A small helical protein that is to bind this site faces a problem of mixed chemistry. The surface, almost entirely helical, places tyrosine rings, a proline and aliphatic side chains among lysines, aspartates and threonines. A binder has to cover the nonpolar patches while offering partners to the polar groups it takes away from water.

The target was a PIN domain-containing protein from Moraxellaceae, possibly a single domain of it, with this sequence: MVKRYLLDTHILLWYYTEPEKLSKTAIDILTNDDNQIYVSSASVWGMATKHRKGKLGKAQKILENFETLMIDADFKPLSVNWRHAKLSGEYALNHADPFDRMLVAQTQIEQLILISCDDEINAFPIDVIW

The starting design was a 91-residue minibinder: QTVEDAIEAYEAFVEAYKAGDEEAVKKLSKVRKMVYNLMAKYNSDPDLAEILSDLKDALLFPDDYEGITPDELIDMIIEELKELLELAENQ

Structure prediction before any mutation:
């Protein structure tokens, strides 16, 4: 059965930089050619923003080689649209990072499974795996 | 999955690459995924983990290896896979 997954930003980062931090479940999903793996523009935006501010130095190679890395891994781009943005802003929870709220909204609207180890995301009405 | 399986997969990639076979890209992708699985398998062994991390970087970022021809990089990766096999068999 083909399953469709969205990567949390940290999972995307670790896949290329520190794969030893990934769970066995995440590795099994990401290395199975039958799965469809999506990467959100919100993750790219979040990494670029933090990197510009002097954080996430390890993101540099991902940002510099982004298109090639996505193509090589067969990771599919997921654009942000107005429905994603509206839902992201409407969630009642007050403490979620804006980029994480966008990933949650996209997971819900596009009917994906989010790969994430962030316990705070479990409060949202989406499928999360780790 | 075994180190022997990864060696066979990499050799298949090299053969396709030298023949100009457009399937070479898929074969390399398979090798990368096999290396990720081996990294998960040997995460607790620092010598194996170091070689596997070096293999991951060589497979993902070949352009970082300035002054080395593609054939030289291929030979380096084969040597590292053989070293990995030897160490894994001594477990």

All structures and outcomes here were computed, so they are predictions of binding and not measurements.

At the start, the binder's second helix formed salt bridges from Arg32 to target Asp72 and from Lys33 to target Asp33. Binder Lys33 and Asn37 lay against target Thr31, while binder Tyr36 rested on target Tyr15 and Pro19 and hydrogen-bonded to the Tyr15 backbone. Binder Met39 also touched that proline. From the third helix, Lys56 and Leu60 met target Tyr16, and in the following loop Phe61 and Asp64 engaged target Lys61. Each step mutated the binder and was judged against the current lead, initially this design.

Step 1, Tyr36Arg + Asp64Ile, made the modelled interaction much weaker. Binder Tyr36 had supplied a ring and a backbone hydrogen bond at target Tyr15, and binder Asp64 a countercharge for target Lys61. Isoleucine cannot form that salt bridge, and arginine brings a charge to a largely nonpolar patch. The variant could not be placed reliably on the target, and neither mutation could be blamed individually.

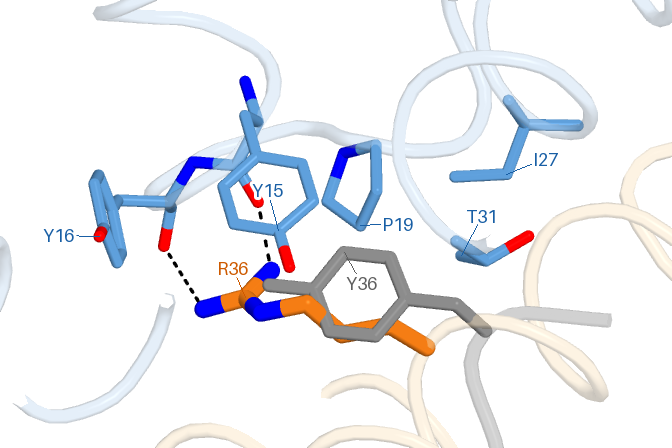
Tyr36Arg near target Tyr15 and Pro19, with the old side chain in gray, the new one in orange and target residues in blue. Dashes in these pictures mark polar contacts in a single prediction; only those that persist from model to model count as bonds in the text.

Step 2 was Asp63Met, a predicted gain. The aspartate, in the binder's loop, had made no consistent contact, whereas methionine lay against target Asn65, and neighbouring binder Phe61 now reached target Tyr16. A flexible, uncharged side chain probably settled against this helix more easily than a short carboxylate that prefers water. This variant became the current lead.

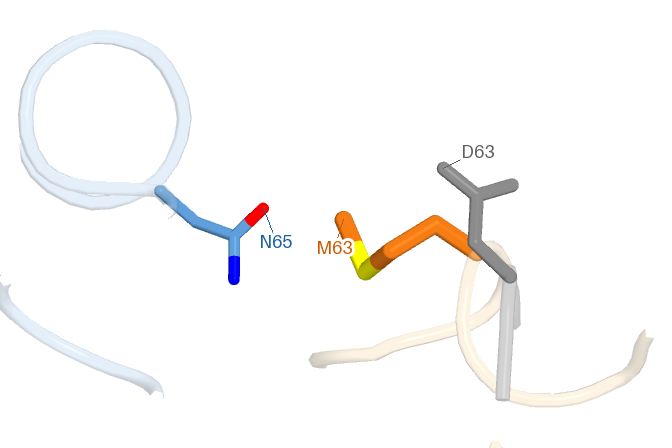
Asp63Met beside target Asn65.

In step 3, Lys56Glu brought a large predicted loss. On the binder's third helix, the lysine had lain along target Pro19 and hydrogen-bonded to the backbone of target Tyr16. No dependable complex emerged with glutamate. A lysine's ammonium group can donate to a backbone carbonyl and a carboxylate cannot, which is a likely explanation, although the side chain also became shorter.

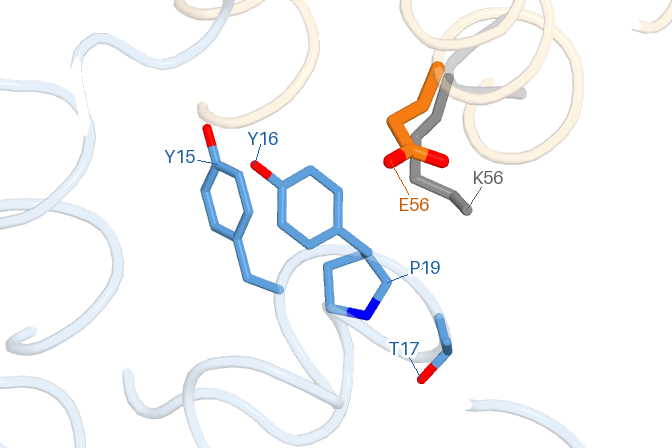
Lys56Glu, laid onto the earlier design's pose, near target Tyr16 and Pro19.

The pair in step 4, Tyr36Ile + Asp64Gln, was expected to hurt binding. Binder Ile36 still touched target Tyr15 and Pro19 but had no way to make the backbone hydrogen bond, and binder Gln64 replaced the salt bridge to target Lys61 with a neutral hydrogen bond. New contacts arose at target Ala73 and Glu20, while binder Asn37, Lys56 and Phe61 each gave up some packing. Either polar change could have contributed.

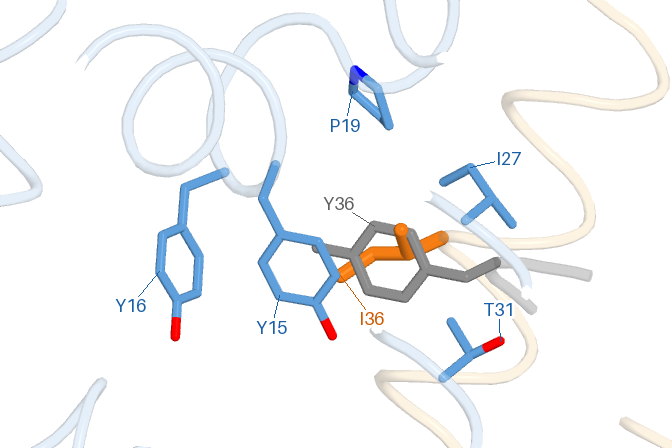
Tyr36Ile with target Tyr15, Pro19 and Ile27.

Step 5 combined Lys33Tyr + Tyr36Ile, and the modelled interaction weakened sharply. Binder Tyr33 spread over target Tyr15, Leu30 and Thr31, and binder Ile36 extended to target Ile27. However, the salt bridge to target Asp33 disappeared, as did the hydrogen bonds from binder positions 36, 37 and 56. The added nonpolar contact apparently could not pay for the lost polar pairings.

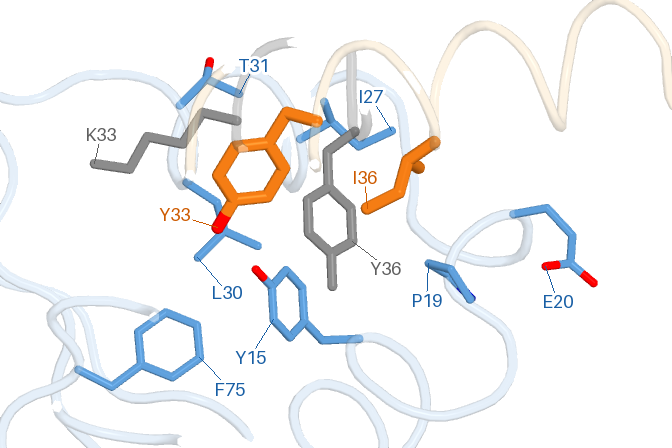
Lys33Tyr and Tyr36Ile among target Tyr15, Pro19, Ile27, Leu30 and Thr31.

For Lys33Arg + Ile78Ser, step 6, the prediction was a heavy loss. The binding mode became uncertain, although arginine kept the positive charge that binder Lys33 had presented to target Asp33. Ile78, on the binder's fourth helix, had no regular contact with the target. Serine there might have loosened the binder's own packing, or the bulkier arginine might have fitted poorly; the step did not separate these possibilities.

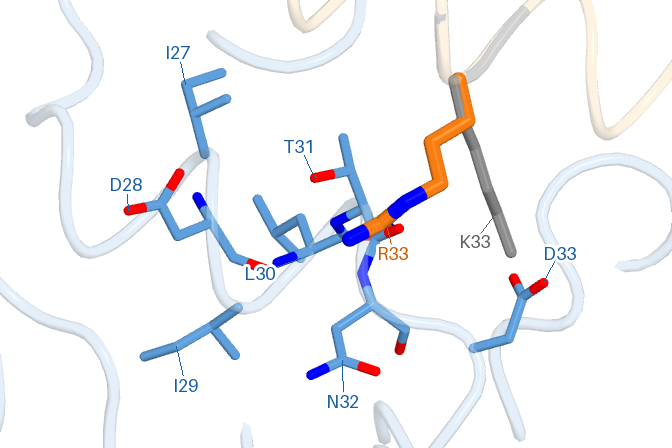
Lys33Arg, laid onto the earlier design's pose, near target Thr31 and Asp33.

Step 7, Tyr36Leu + Leu60Lys, was expected to hurt badly. Leucine removed the ring and hydroxyl that had faced target Tyr15, and lysine put a charge where binder Leu60 had leaned on target Tyr16. With both contacts to the adjacent tyrosines altered at once, no trustworthy arrangement of the two proteins was found.

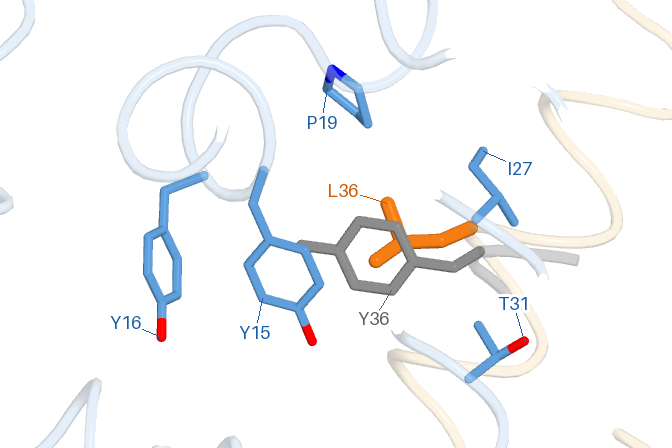
Tyr36Leu near target Tyr15, Tyr16 and Pro19.

With Leu60Val alone, in step 8, the modelled interaction became much stronger. Both residues sat against target Tyr16 from the binder's third helix, so the contacts did not explain the gain. One possibility is that valine, a carbon smaller, let the surfaces settle together while still covering the ring. The current lead now carried Asp63Met + Leu60Val.

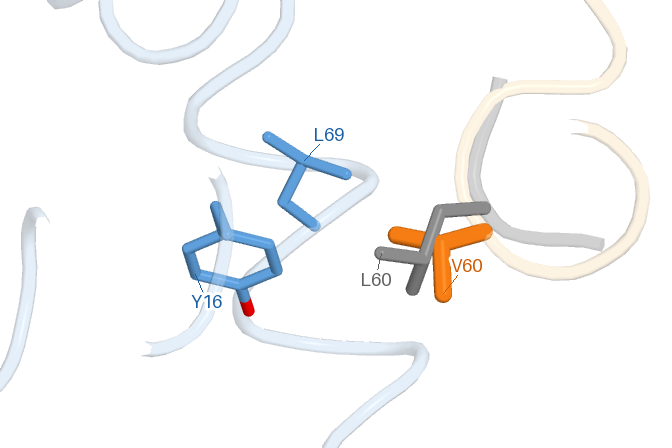
Leu60Val with target Tyr16 and Leu69.

Step 9 introduced Ser29Arg + Phe61Asn, at a steep predicted cost. Binder Ser29, on the second helix, had only grazed target Asp72; arginine hydrogen-bonded to the backbone of target Ile71 and Asp72 and touched Asp74. Binder Asn61 found the backbone of target Tyr16 but gave up the phenyl ring's packing against target Tyr16, Lys61 and Leu69. Binder Met63 reached that leucine instead, yet the new contacts seemed a poor substitute for the ring.

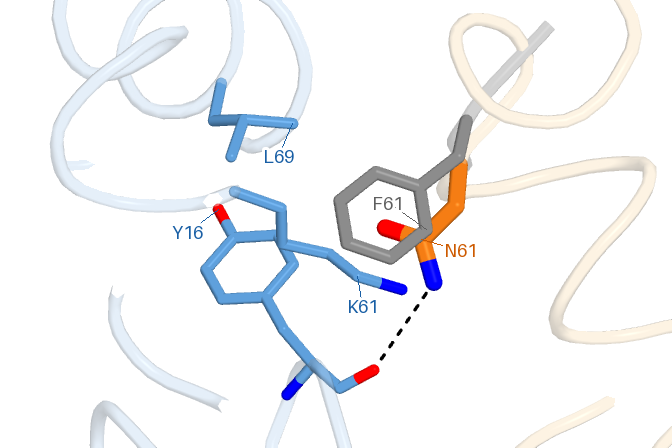
Phe61Asn among target Tyr16, Lys61 and Leu69.

The two methionines of step 10, Lys33Met + Phe61Met, left the modelled interaction far weaker. The variant had no well-defined position on the target. Methionine resembles lysine in length but has no charge for target Asp33, and although it is nonpolar like phenylalanine, it lacks the flat, rigid face that had spanned target Tyr16 and Leu69. Either difference might have mattered.

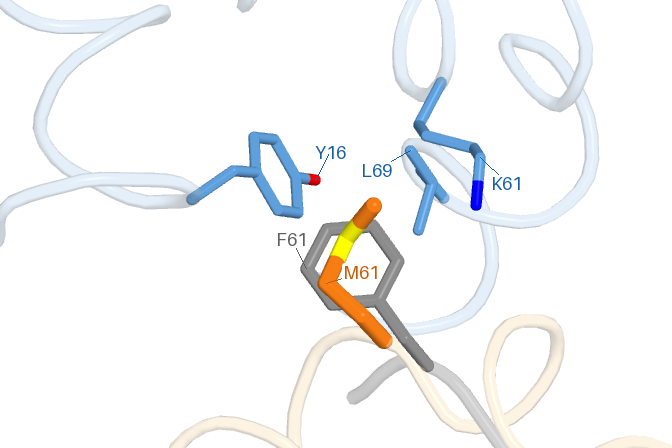
Phe61Met near target Tyr16, Lys61 and Leu69.

Step 11, Tyr36Phe + Val60Trp, produced a major predicted loss. Phenylalanine deleted the hydroxyl available to the target's Tyr15 backbone, while tryptophan placed the largest side chain where a compact valine had met target Tyr16. Crowding was plausible, but the modelled complex was too uncertain to show it or to apportion the damage.

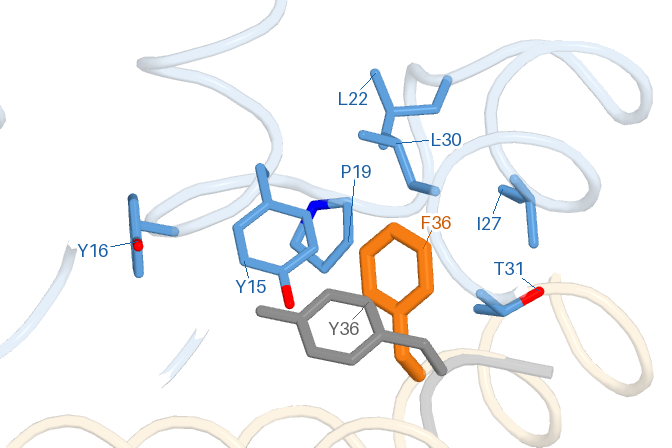
Tyr36Phe near target Tyr15, Pro19 and Ile27.

In step 12, Val25Ala + Asn37Gln was expected to help. Both lay on the binder's second helix, where position 25 made no lasting target contact before or after. Asn37 had hydrogen-bonded to target Thr31 and rested against it; glutamine kept this and added hydrogen bonds to target Lys24 and Asp28. An amide both donates and accepts, and the extra methylene apparently brought it within range of these opposite charges. Gln37 was the likelier contributor, though it was never tested alone. Both mutations joined the current lead.

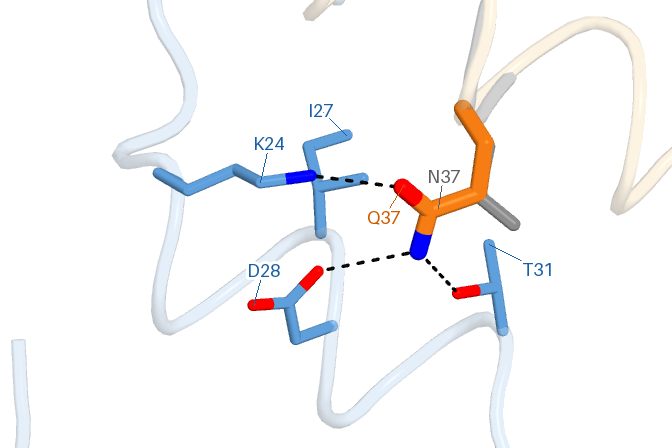
Asn37Gln with target Lys24, Asp28 and Thr31.

Step 13 changed the binder's loop with Phe61Ile + Asp64Tyr, and predicted binding fell a long way. Binder Ile61 retained contact with target Tyr16 but no longer reached target Lys61 or Leu69. Binder Tyr64 lay against that lysine without balancing its charge, a role that binder Glu66 took up. A loss despite this replacement salt bridge suggested that the missing phenyl ring mattered, without isolating it.

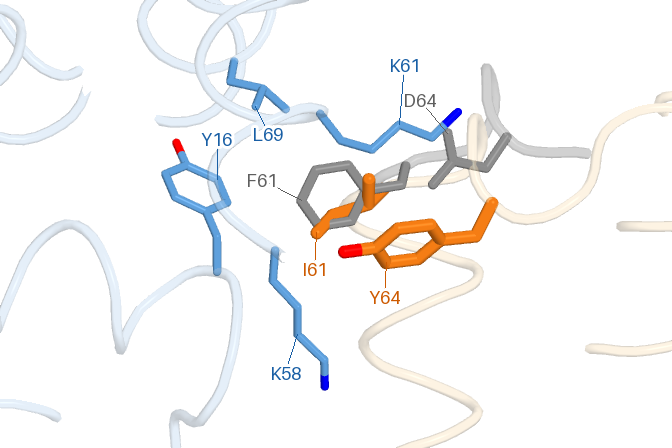
Phe61Ile and Asp64Tyr near target Tyr16, Lys61 and Leu69.

Lys33Arg + Phe61Asn, step 14, was also a large predicted loss, and it yielded no reliable complex. The pair reshaped the binder's positive charge opposite target Asp33 and removed its nonpolar cover over target Leu69. Each mutation had already appeared in a much weaker prediction, but always with a companion, so their separate costs stayed unknown.

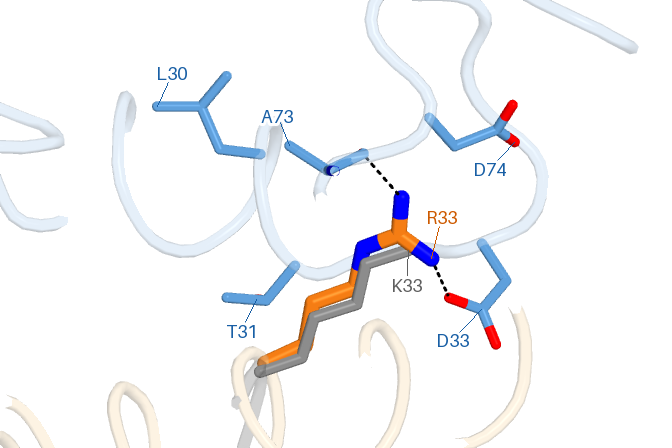
Lys33Arg near target Thr31, Asp33 and Asp74.

After Tyr36Arg + Phe61Leu in step 15, the modelled interaction was much weaker. Binder Arg36 reproduced the tyrosine's contacts, including the hydrogen bond to the target's Tyr15 backbone, but binder Leu61 had no stable hold on the target. The binder shifted, picking up contacts at target Glu20, Asp72 and Ala73 while its Gln37 lost target Lys24 and Asp28. Keeping a hydrogen-bond donor at position 36 was evidently not enough to preserve the fit.

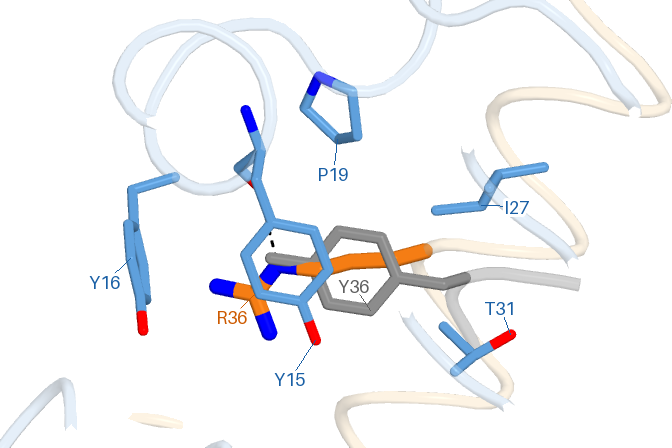
Tyr36Arg with target Tyr15 and Pro19.

Step 16, the single mutation Lys33Leu, was expected to hurt severely. Leucine sat against target Leu30 and Thr31, and binder Tyr36 and Gln37 gained contact with target Ile27. The salt bridge to target Asp33 was gone, however, and so were the hydrogen bonds from binder Gln37 to target Lys24 and Asp28. The lysine may therefore have helped position the whole helix. The earlier arginine variants gave no support to the idea that any positive charge would do.

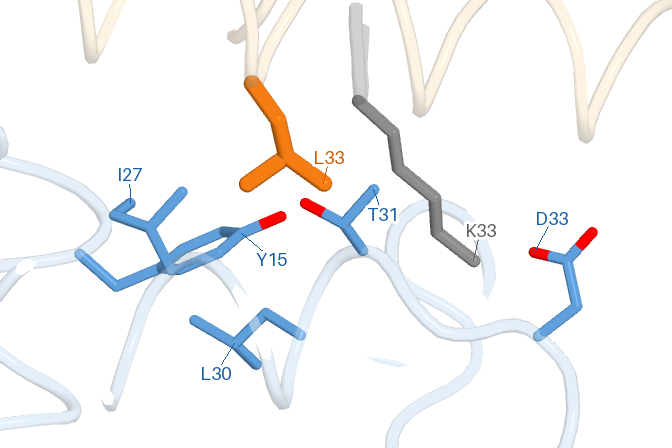
Lys33Leu among target Leu30, Thr31 and Asp33.

Met63Phe, in step 17, left the modelled interaction essentially unchanged. The ring kept methionine's contact with target Asn65 and added target Leu69, while binder Asp64 drew up against target Lys61. This loop position seemed to accept either large nonpolar residue, with no evident reward for the extra contact. The current lead kept methionine.

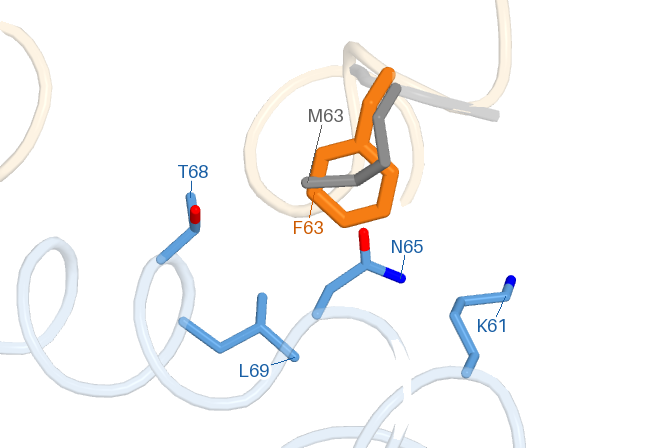
Met63Phe beside target Asn65 and Leu69.

Step 18, Val60Ala, gave a predicted loss. Alanine only brushed target Tyr16, which valine had covered. Binder Arg32 moved onto target Tyr15 and Tyr16 and abandoned its salt bridge to target Asp72, and binder Ala40 lost touch with target Ile27. Together with step 8, this suggested a preferred size at position 60, with leucine somewhat too large and alanine too small.

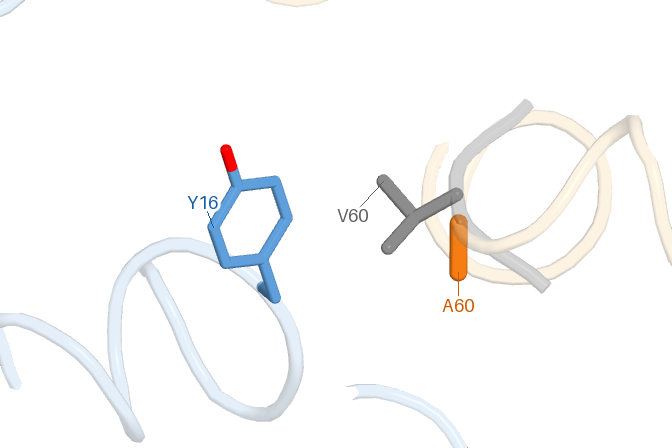
Val60Ala beside target Tyr16, with the old binder laid onto the new pose.

In step 19, Tyr36Phe by itself weakened the modelled interaction greatly. The ring still lay on target Tyr15 and Pro19, but without a hydroxyl it could not hydrogen-bond to the Tyr15 backbone. This isolated the hydroxyl as important in the current lead, probably because it satisfied a carbonyl covered by the binder. Its cost may depend on context, since step 4 lost the same bond with a milder penalty.

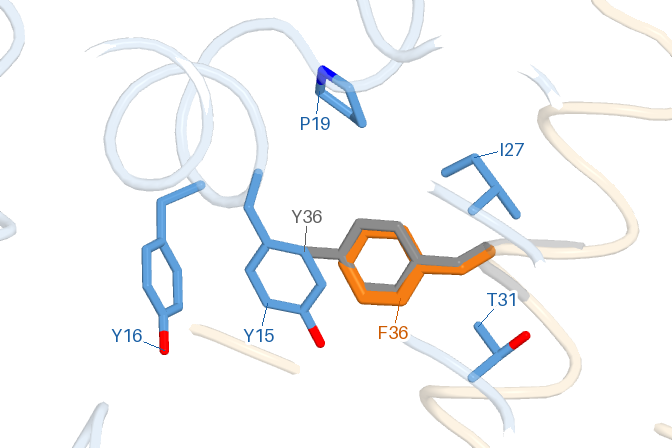
Tyr36Phe with target Tyr15 and Pro19.

The best design overall came from step 12 and carried Val25Ala + Asn37Gln + Leu60Val + Asp63Met. Its interface was modelled with confidence, and it was predicted to bind much more strongly than the starting design. Its sequence was: QTVEDAIEAYEAFVEAYKAGDEEAAKKLSKVRKMVYQLMAKYNSDPDLAEILSDLKDALVFPMDYEGITPDELIDMIIEELKELLELAENQ

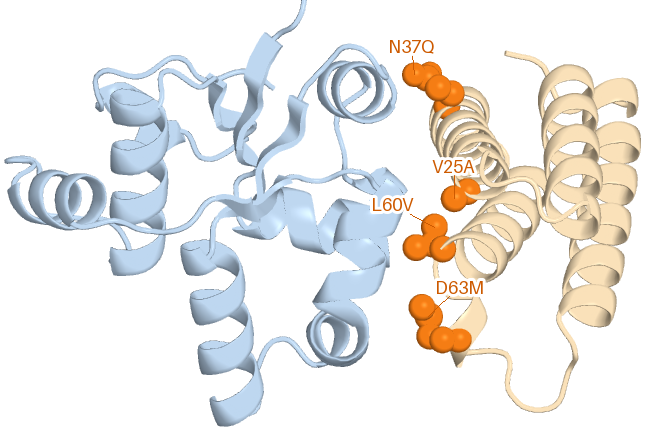
The whole final complex, with the target in pale blue, the binder in pale orange and the side chains that differ from the start as orange spheres.

Against this target, the predictions favored a closely fitted cover for its Tyr15, Tyr16 and Pro19, with hydrogen bonds to the backbone there. On the binder, that meant a tyrosine with its hydroxyl at position 36, a lysine donor at 56 and a compact valine at 60, supported by Met39 on the proline and Ala40 on target Ile27. In the loop, they favored phenylalanine at 61 to span target Tyr16, Lys61 and Leu69, although its replacements were all tested in pairs, and methionine or phenylalanine at 63 against target Asn65.

Around this centre, the favored design matched the target's polar groups: binder Lys33 with target Asp33, binder Arg32 with target Asp72, binder Asp64 with target Lys61, and binder Gln37 with target Lys24, Asp28 and Thr31. The predictions argued against an acid at binder position 56, a bare ring at 36, a nonpolar residue at 33, and moving away from valine's size at 60. Extra contacts brought no predicted benefit when they came at the expense of these polar pairings or the ring at 61.